User: The target is a tail assembly chaperone from Salimicrobium, possibly just one domain of it.

Target sequence: MAIYLTIKDEEIEGKGSFKAVYHADEHYSIKDEKGNKQAEGIAVIYEGILRKDPVALVHLWDCLLAGKNKRPNKSTIEDALAEASNDGEDFEPLFQDGVQILEGSGFFKEKVTEMWNQMEQAKEFMKDEDKAMVDMQYKQLNEARKELNRQKK

Starting minibinder, 91 residues: DDEIEDLKDRAKRYMEKLRRYLLILISAVKNYERKVKRADDDGGDGKGTKDEKEEIREQFEKDMEELLEKMREVWKKIIELEREIKEEEEQ

Co-folded model of the target and the binder:
């Protein structure tokens, strides 16, 4: 499974890999003050894609291209995404691509599935009055997921 | 208006903080489950494994409650800001 981005007039393939996962954890995970990972990079990027944050698209493509011999720098990726979105007018197809690769690639899909499952399981350790914090976010993320997948026909 | 917009901006920033705490919470649950599975796989005598899982559970519950306290603080601010926004819009 692959998605594509035009970079400097070339159509560049992005796909899952071990290097993509390692790069996500190295650069885009949540870490504590000692540098210990508190949340996996793929989960952070996926949440950002569902929130429709364009910066998450930059992070995603930076990871997808981590294994390339002539790897574009982040500034080049930013410029390519700006062009693909018509200077920020429409990121929707790019977010749809992001959901497609994160949910469909064998390197990412288990981490994405775990995120959804663990979100539900976390409520089992919470008092009922605390569950609203998770339920509200789950609803928002799930609605975004459905919308971004509905257009994959 | 500017006041409603400022309130909405603050609520957005608190919501972003809550979202980051959620990702940390998800990872904590995953790590807990992994530690319990590792304790089962390493299983010495049955008593040692049971005591080990109790220690893992106790530490997880402490970490979870600390995180939930931070999340509750942010959640209260979001609720208050949403109330203020509603009141301002009705004027």
């Amino acid at each position: 499974m692959a998605i594509y981005l035009t970079i400097k007039d070339e159509e560049i393939e992005g796909k899952g890999s071990f290097k993509a996962v390692y790069h996500a954890d190295e650069h885009y995970s949540i870490k504590d003050e000692k540098g210990n990972k508190q949340a996996e990079g793929i989960a952070v990027i996926y949440e950002g894609i569902l929130r429709k944050d364009p910066v998450a698209l930059v992070h995603l493509w930076d990871c997808l291209l981590a294994g390339k011999n002539k790897r574009p720098n982040k500034s080049t990726i930013e410029d390519a995404l700006a062009e693909a979105s018509n200077d920020g007018e429409d990121f929707e197809p790019l977010f749809q691509d992001g959901v497609q690769i994160l949910e469909g690639s064998g390197f990412f899909k288990e981490k994405v599935t775990e995120m959804w499952n663990q979100m539900e399981q976390a409520k089992e350790f919470m008092k009922d009055e605390d569950k609203a914090m998770v339920d509200m976010q789950y609803k928002q993320l799930n609605e975004a997921r459905k919308e971004l997948n509905r257009q994959k026909k | 208006d500017d006041e409603i917009e400022d309130l909405k901006d603050r609520a957005k920033r608190y919501m972003e903080k809550l979202r980051r705490y959620l990702l940390i919470l998800i990872s904590a649950v995953k790590n807990y489950e992994r530690k319990v599975k590792r304790a089962d796989d390493d299983g010495g005598d049955g008593k040692g494994t049971k005591d080990e899982k109790e220690e893992i559970r106790e530490q997880f519950e402490k970490d979870m409650e600390e995180l939930l306290e931070k999340m509750r603080e942010v959640w209260k601010k979001i609720i208050e800001l949403e109330r203020e926004i509603k009141e301002e819009e009705e004027q």

How does this design sit on the target?

Reply: Its first helix supplies most of the interface. Binder Leu22, Leu23 and Ile26 rest against target residues including Val134, Val44 and Met115, while binder Lys30 forms salt bridges with target Glu40 and Glu114. The second helix adds Phe60, Leu68, Met71, Arg72 and Trp75, along the target's stretch from Phe125 to Met136. All structures and outcomes here are computed predictions, untested by experiment.

User: Each step swaps binder residues in the reference, the best design so far. Is W75F predicted to be enhancing, neutral or detrimental for affinity?

Reply: Neutral, so the reference stays. In the second helix, phenylalanine covers target Ala132, Met133 and Met136 just as tryptophan does. The smaller ring seems sufficient for this nonpolar patch.

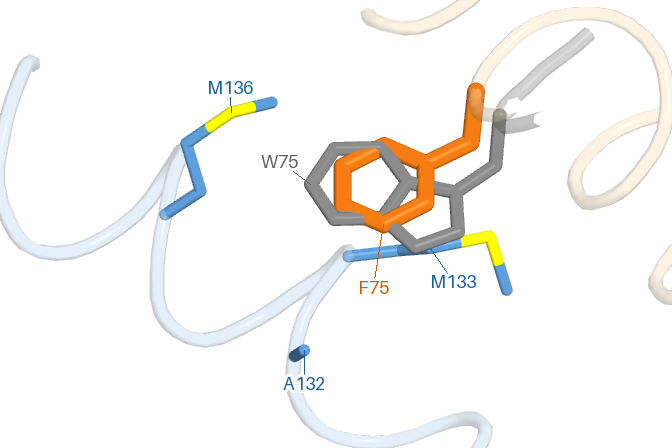
W75F beside target Ala132, Met133 and Met136, with the old side chain gray, the new one orange and target residues blue. Throughout, dashed lines are the polar contacts of just the one model drawn; some don't hold up in repeat predictions, and the text doesn't count them.

User: Would L18F be a gain or a loss for binding?

Reply: A predicted gain, and it becomes the reference. In the first helix, Leu18 reaches only target Gln137, whereas phenylalanine also meets Met133. The broad ring probably buries more surface against that flexible, nonpolar methionine.

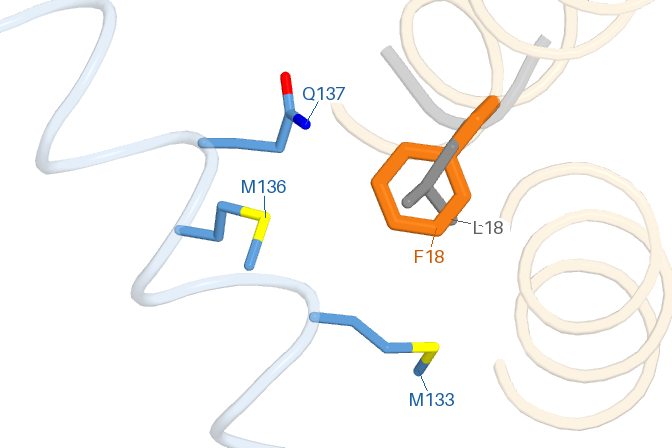
L18F with target Met133, Met136 and Gln137.

User: Does L25M undermine what the reference does well?

Reply: No, it is predicted to keep pace, and Leu25 stays. Both side chains reach from the first helix to target Ala122 and Met126, and their similar size and greasiness may make them interchangeable.

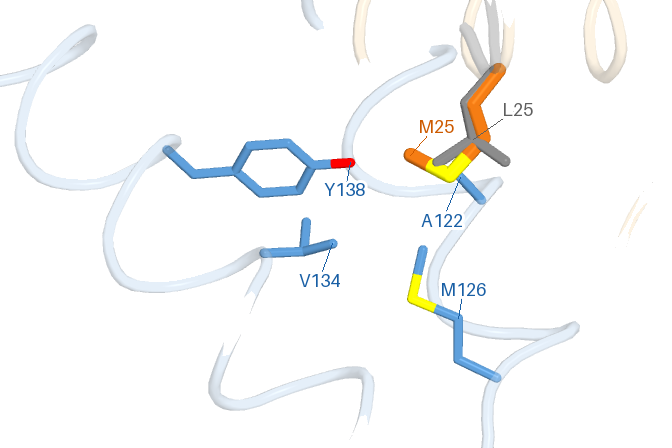
L25M with target Ala122, Met126, Val134 and Tyr138.

User: Is the L25D variant worse at binding than the reference?

Reply: Yes, it is predicted to be worse, and is dropped. Where leucine nestles against target Ala122 and Met126, aspartate only grazes them and Tyr138. A short, charged side chain likely fills this nonpolar site poorly and is costly to pull out of water.

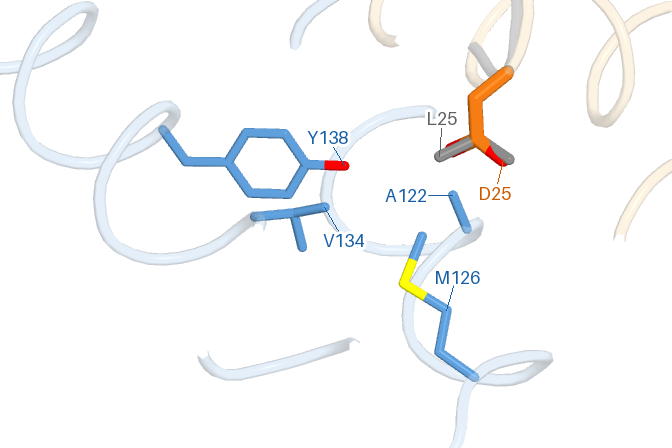
L25D with target Ala122, Met126, Val134 and Tyr138.

User: How would you classify M15T: enhancing, neutral or detrimental?

Reply: Neutral in the predictions, so it is not kept. In the current reference, first-helix Met15 only brushes target Gln137, and threonine has no lasting contact. Binder Leu22 also loses target Val134, at no evident cost.

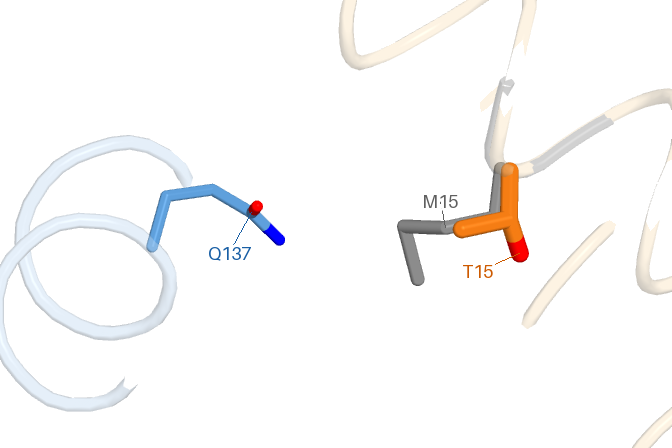
M15T near target Gln137.

User: Would M15Q be a gain or a loss?

Reply: Neither one is predicted, and Met15 remains. Glutamine also gives up the faint touch on target Gln137, and binder Leu22 again leaves target Val134. Position 15 appears too peripheral to matter much.

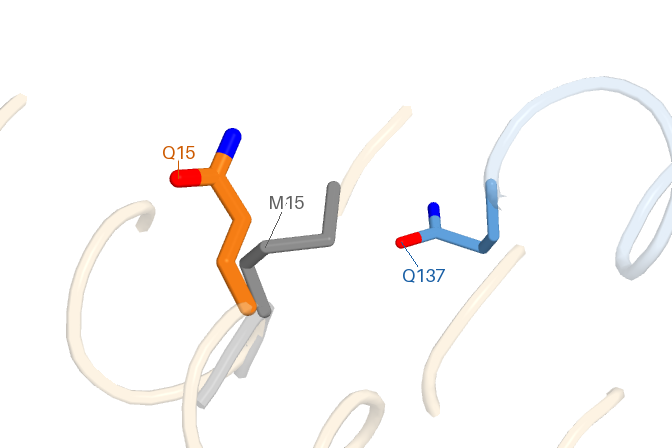
M15Q near target Gln137.

User: Do V29Q and E33K together undermine the reference?

Reply: No, they are expected to keep pace, and neither is adopted. In the first helix, Val29 lies against target Gln118 and Ala122. Glutamine adds hydrogen bonds to both and contact with target Gln121. Lys33 hydrogen-bonds to Gln121, where Glu33 bonds to Gln118.

Elsewhere, binder Glu16 and Arg19 gain salt bridges to target Arg51 and Glu47, respectively, but binder Lys30 loses target Glu114 and binder Tyr32 loses target Phe125. The gains and losses may cancel.

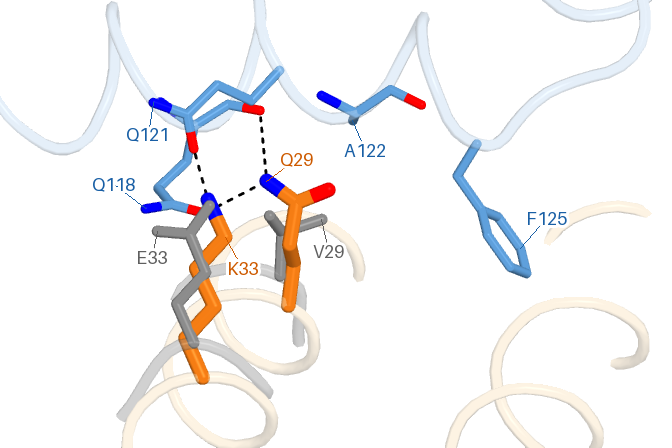
V29Q and E33K with target Gln118, Gln121, Ala122 and Phe125.

User: Is the variant with V29A and M71L worse than the reference?

Reply: Yes, worse by prediction, so both are discarded. Alanine keeps valine's contact with target Ala122 but no longer reaches Gln118. In the second helix, Leu71 meets target Met133 as Met71 does. The smaller side chain at 29 is a plausible cause, but this step cannot separate the swaps.

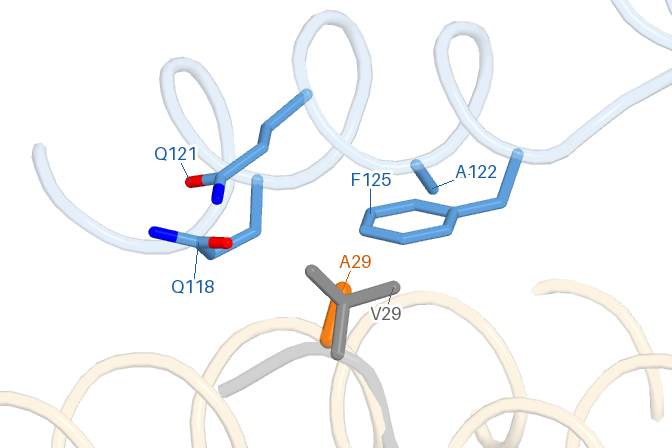
V29A with target Gln118, Gln121, Ala122 and Phe125.

User: Is E33I enhancing, neutral or detrimental?

Reply: Neutral as modelled, and the reference stands. Isoleucine cannot make glutamate's hydrogen bond to target Gln118 and merely skims Gln121, while binder Ser27 picks up target Ala39. That hydrogen bond seems dispensable.

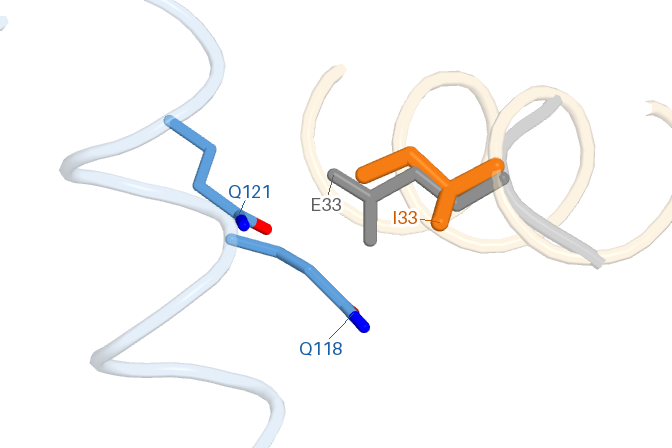
E33I with target Gln118 and Gln121.

User: Would R20P be a gain or a loss?

Reply: Neither, according to the predictions, so Arg20 stays. Arginine leans on target Ile30 from the first helix, and proline hardly reaches it. Binder Arg19 gains salt bridges to target Glu47 and Asp53, while binder Leu22, Leu25 and Arg72 lose some packing. Proline usually strains a helix, and the contacts do not clearly explain its tolerance here.

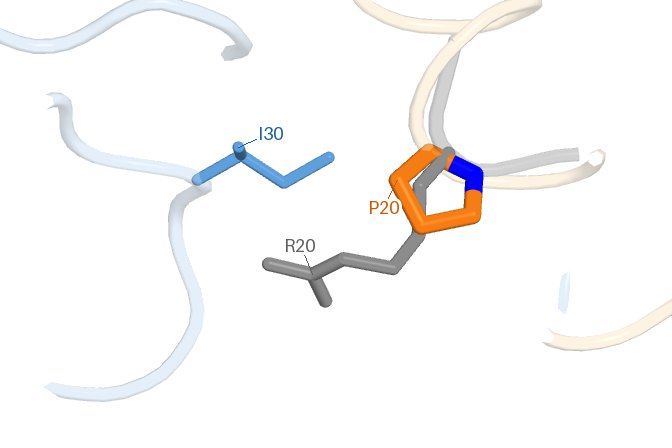
R20P beside target Ile30.

User: Does L68R undermine the reference?

Reply: Yes, it is predicted to, and is set aside. Second-helix Leu68 rests on target Met126. Arginine keeps that contact and hydrogen-bonds to the backbone of target Phe125, but brings its positive charge near target Lys127. Binder Leu25 also loses Met126, and binder Arg72 loses target Met133. Repulsion and disturbed packing probably outweigh the new bond.

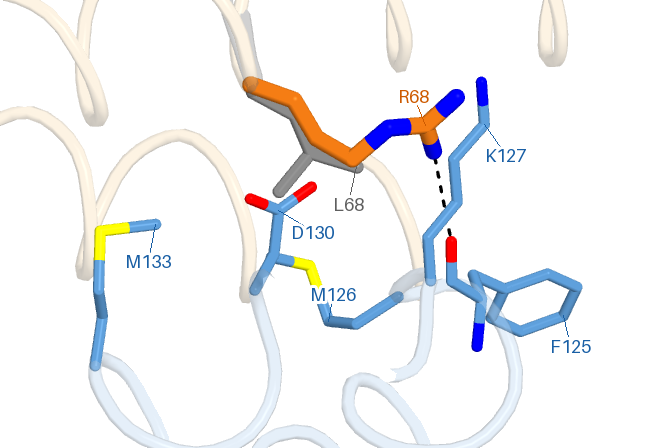
L68R with target Phe125, Met126, Lys127, Asp130 and Met133.

User: Is the variant with S27H and E33N worse than the reference?

Reply: No, it is predicted to bind better, and becomes the new reference. First-helix Ser27 hydrogen-bonds to the backbone of target Gln38, whereas histidine lies along the loop formed by Gln38, Ala39 and Glu40. Asn33 hydrogen-bonds to target Gln121 in place of Glu33's bond to Gln118, and binder Val29 gains contact with Gln121. Wider coverage of the loop may help, though neither swap is tried alone.

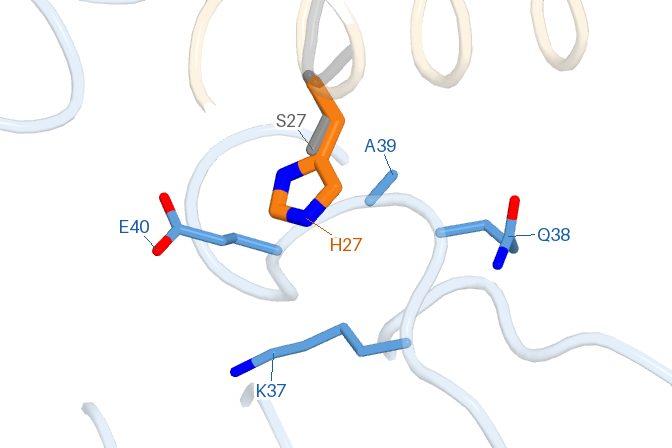
S27H with target Lys37, Gln38, Ala39 and Glu40.

User: Taken together, are A11L and E82Q enhancing, neutral or detrimental?

Reply: The prediction is neutral, and neither carries forward. Position 11 in the first helix and position 82 in the second make no consistent target contact before or after, which likely explains it.

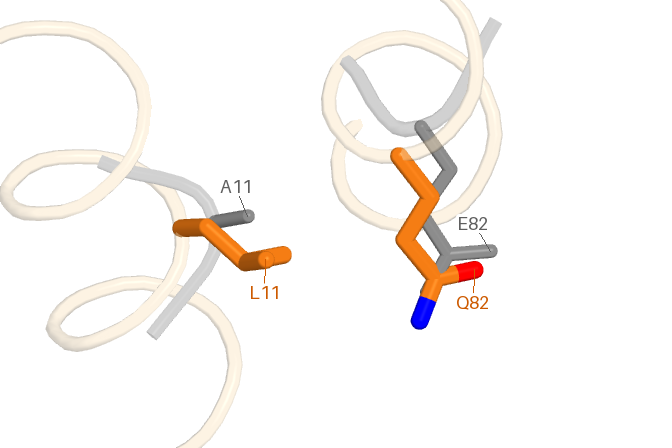
A11L and E82Q, with no target residue close enough to draw.

User: Would W75F be a gain or a loss on the present reference?

Reply: Neither is predicted, so Trp75 stays. Both rings lie against target Met133 and Met136, again suggesting that tryptophan's extra bulk is optional.

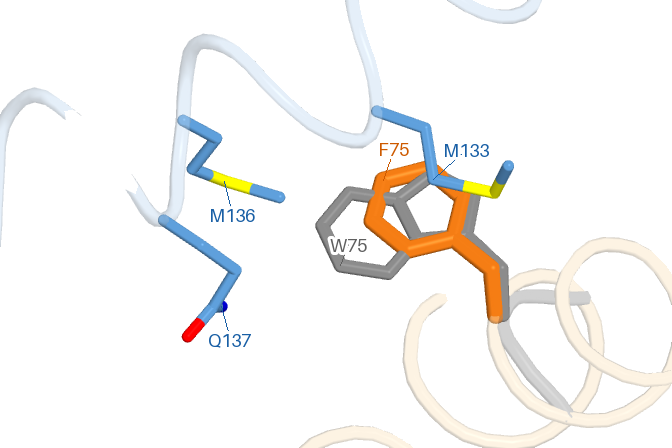
W75F with target Met133, Met136 and Gln137.

User: Does W75F combined with K77I undermine the reference?

Reply: No, it keeps pace in the predictions and is not adopted. Phe75 preserves tryptophan's contacts with target Met133 and Met136, and second-helix position 77 stays clear of the target as lysine or isoleucine.

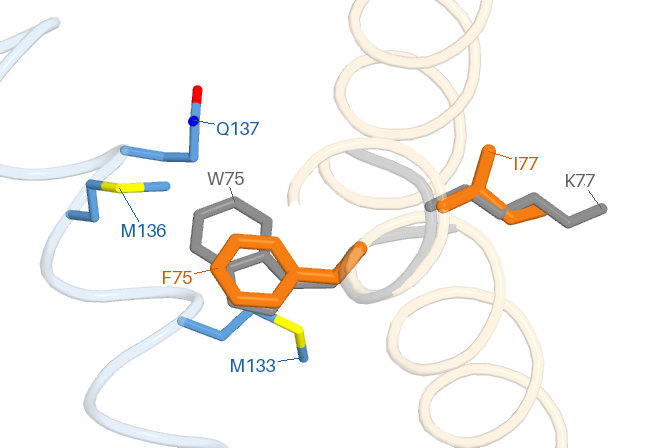
W75F and K77I with target Met133, Met136 and Gln137.

User: Is the variant with K30P and F60Y worse than the reference?

Reply: Yes, it is predicted to be far worse, and is rejected. Proline keeps lysine's contact with target Gln118 but forfeits the salt bridges to Glu40 and Glu114, and may distort the first helix. In the second helix, Phe60 sits against target Phe125, which tyrosine scarcely reaches.

Binder Leu25, Tyr32 and Asn33 also lose their hold on target Ala122, Phe125 and Gln121, respectively. New polar contacts from binder Arg19 and His27 apparently cannot compensate. Either swap, or both, could be responsible.

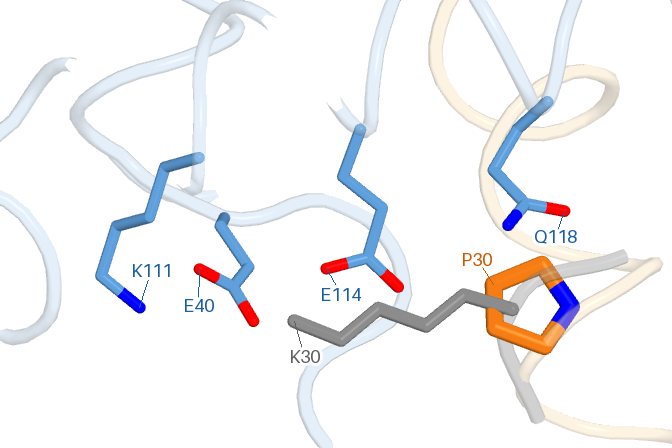
K30P with target Glu40, Lys111, Glu114 and Gln118.

User: Which design is best overall?

Reply: The one carrying L18F, S27H and E33N. It is predicted to bind better than the start, with a confidently modelled interface.

Final sequence: DDEIEDLKDRAKRYMEKFRRYLLILIHAVKNYNRKVKRADDDGGDGKGTKDEKEEIREQFEKDMEELLEKMREVWKKIIELEREIKEEEEQ

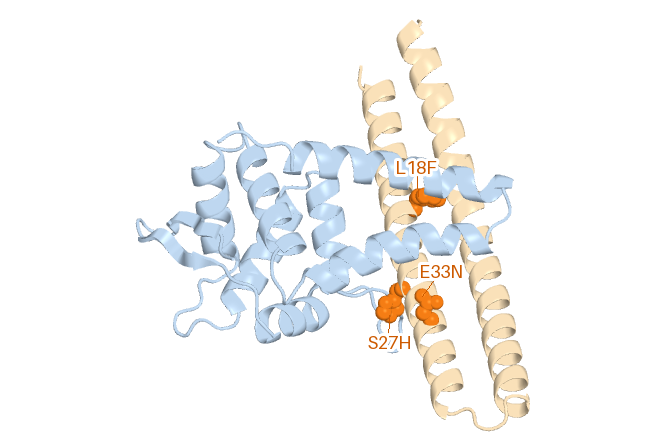
The whole final complex, with the target pale blue, the binder pale orange and the side chains that differ from the start as orange spheres.

User: What does this target want from a binder?

Reply: The predictions favor a largely nonpolar face with polar edges. At binder position 18, they prefer phenylalanine to leucine against target Met133 and Gln137. Position 25 takes leucine or methionine against target Ala122 and Met126, position 68 favors leucine over arginine, and position 75 accepts tryptophan or phenylalanine. Binder Leu22, Leu23 and Ile26 also carry the modelled interface, though they are never varied.

At the edges, the predictions favor binder His27 along the target's Gln38 to Glu40 loop, together with Asn33 at target Gln121. Binder Lys30, between target Glu40 and Glu114, and binder Phe60, against target Phe125, look worth keeping, although the evidence comes only from changing both at once. Binder positions 11, 15, 77 and 82 appear tolerant of the swaps tried.

The predictions disfavor aspartate at 25, arginine at 68 near target Lys127, and the pairings V29A with M71L and K30P with F60Y. Added hydrogen bonds do not reliably improve predicted binding, so preserving close nonpolar packing looks like the safer guide.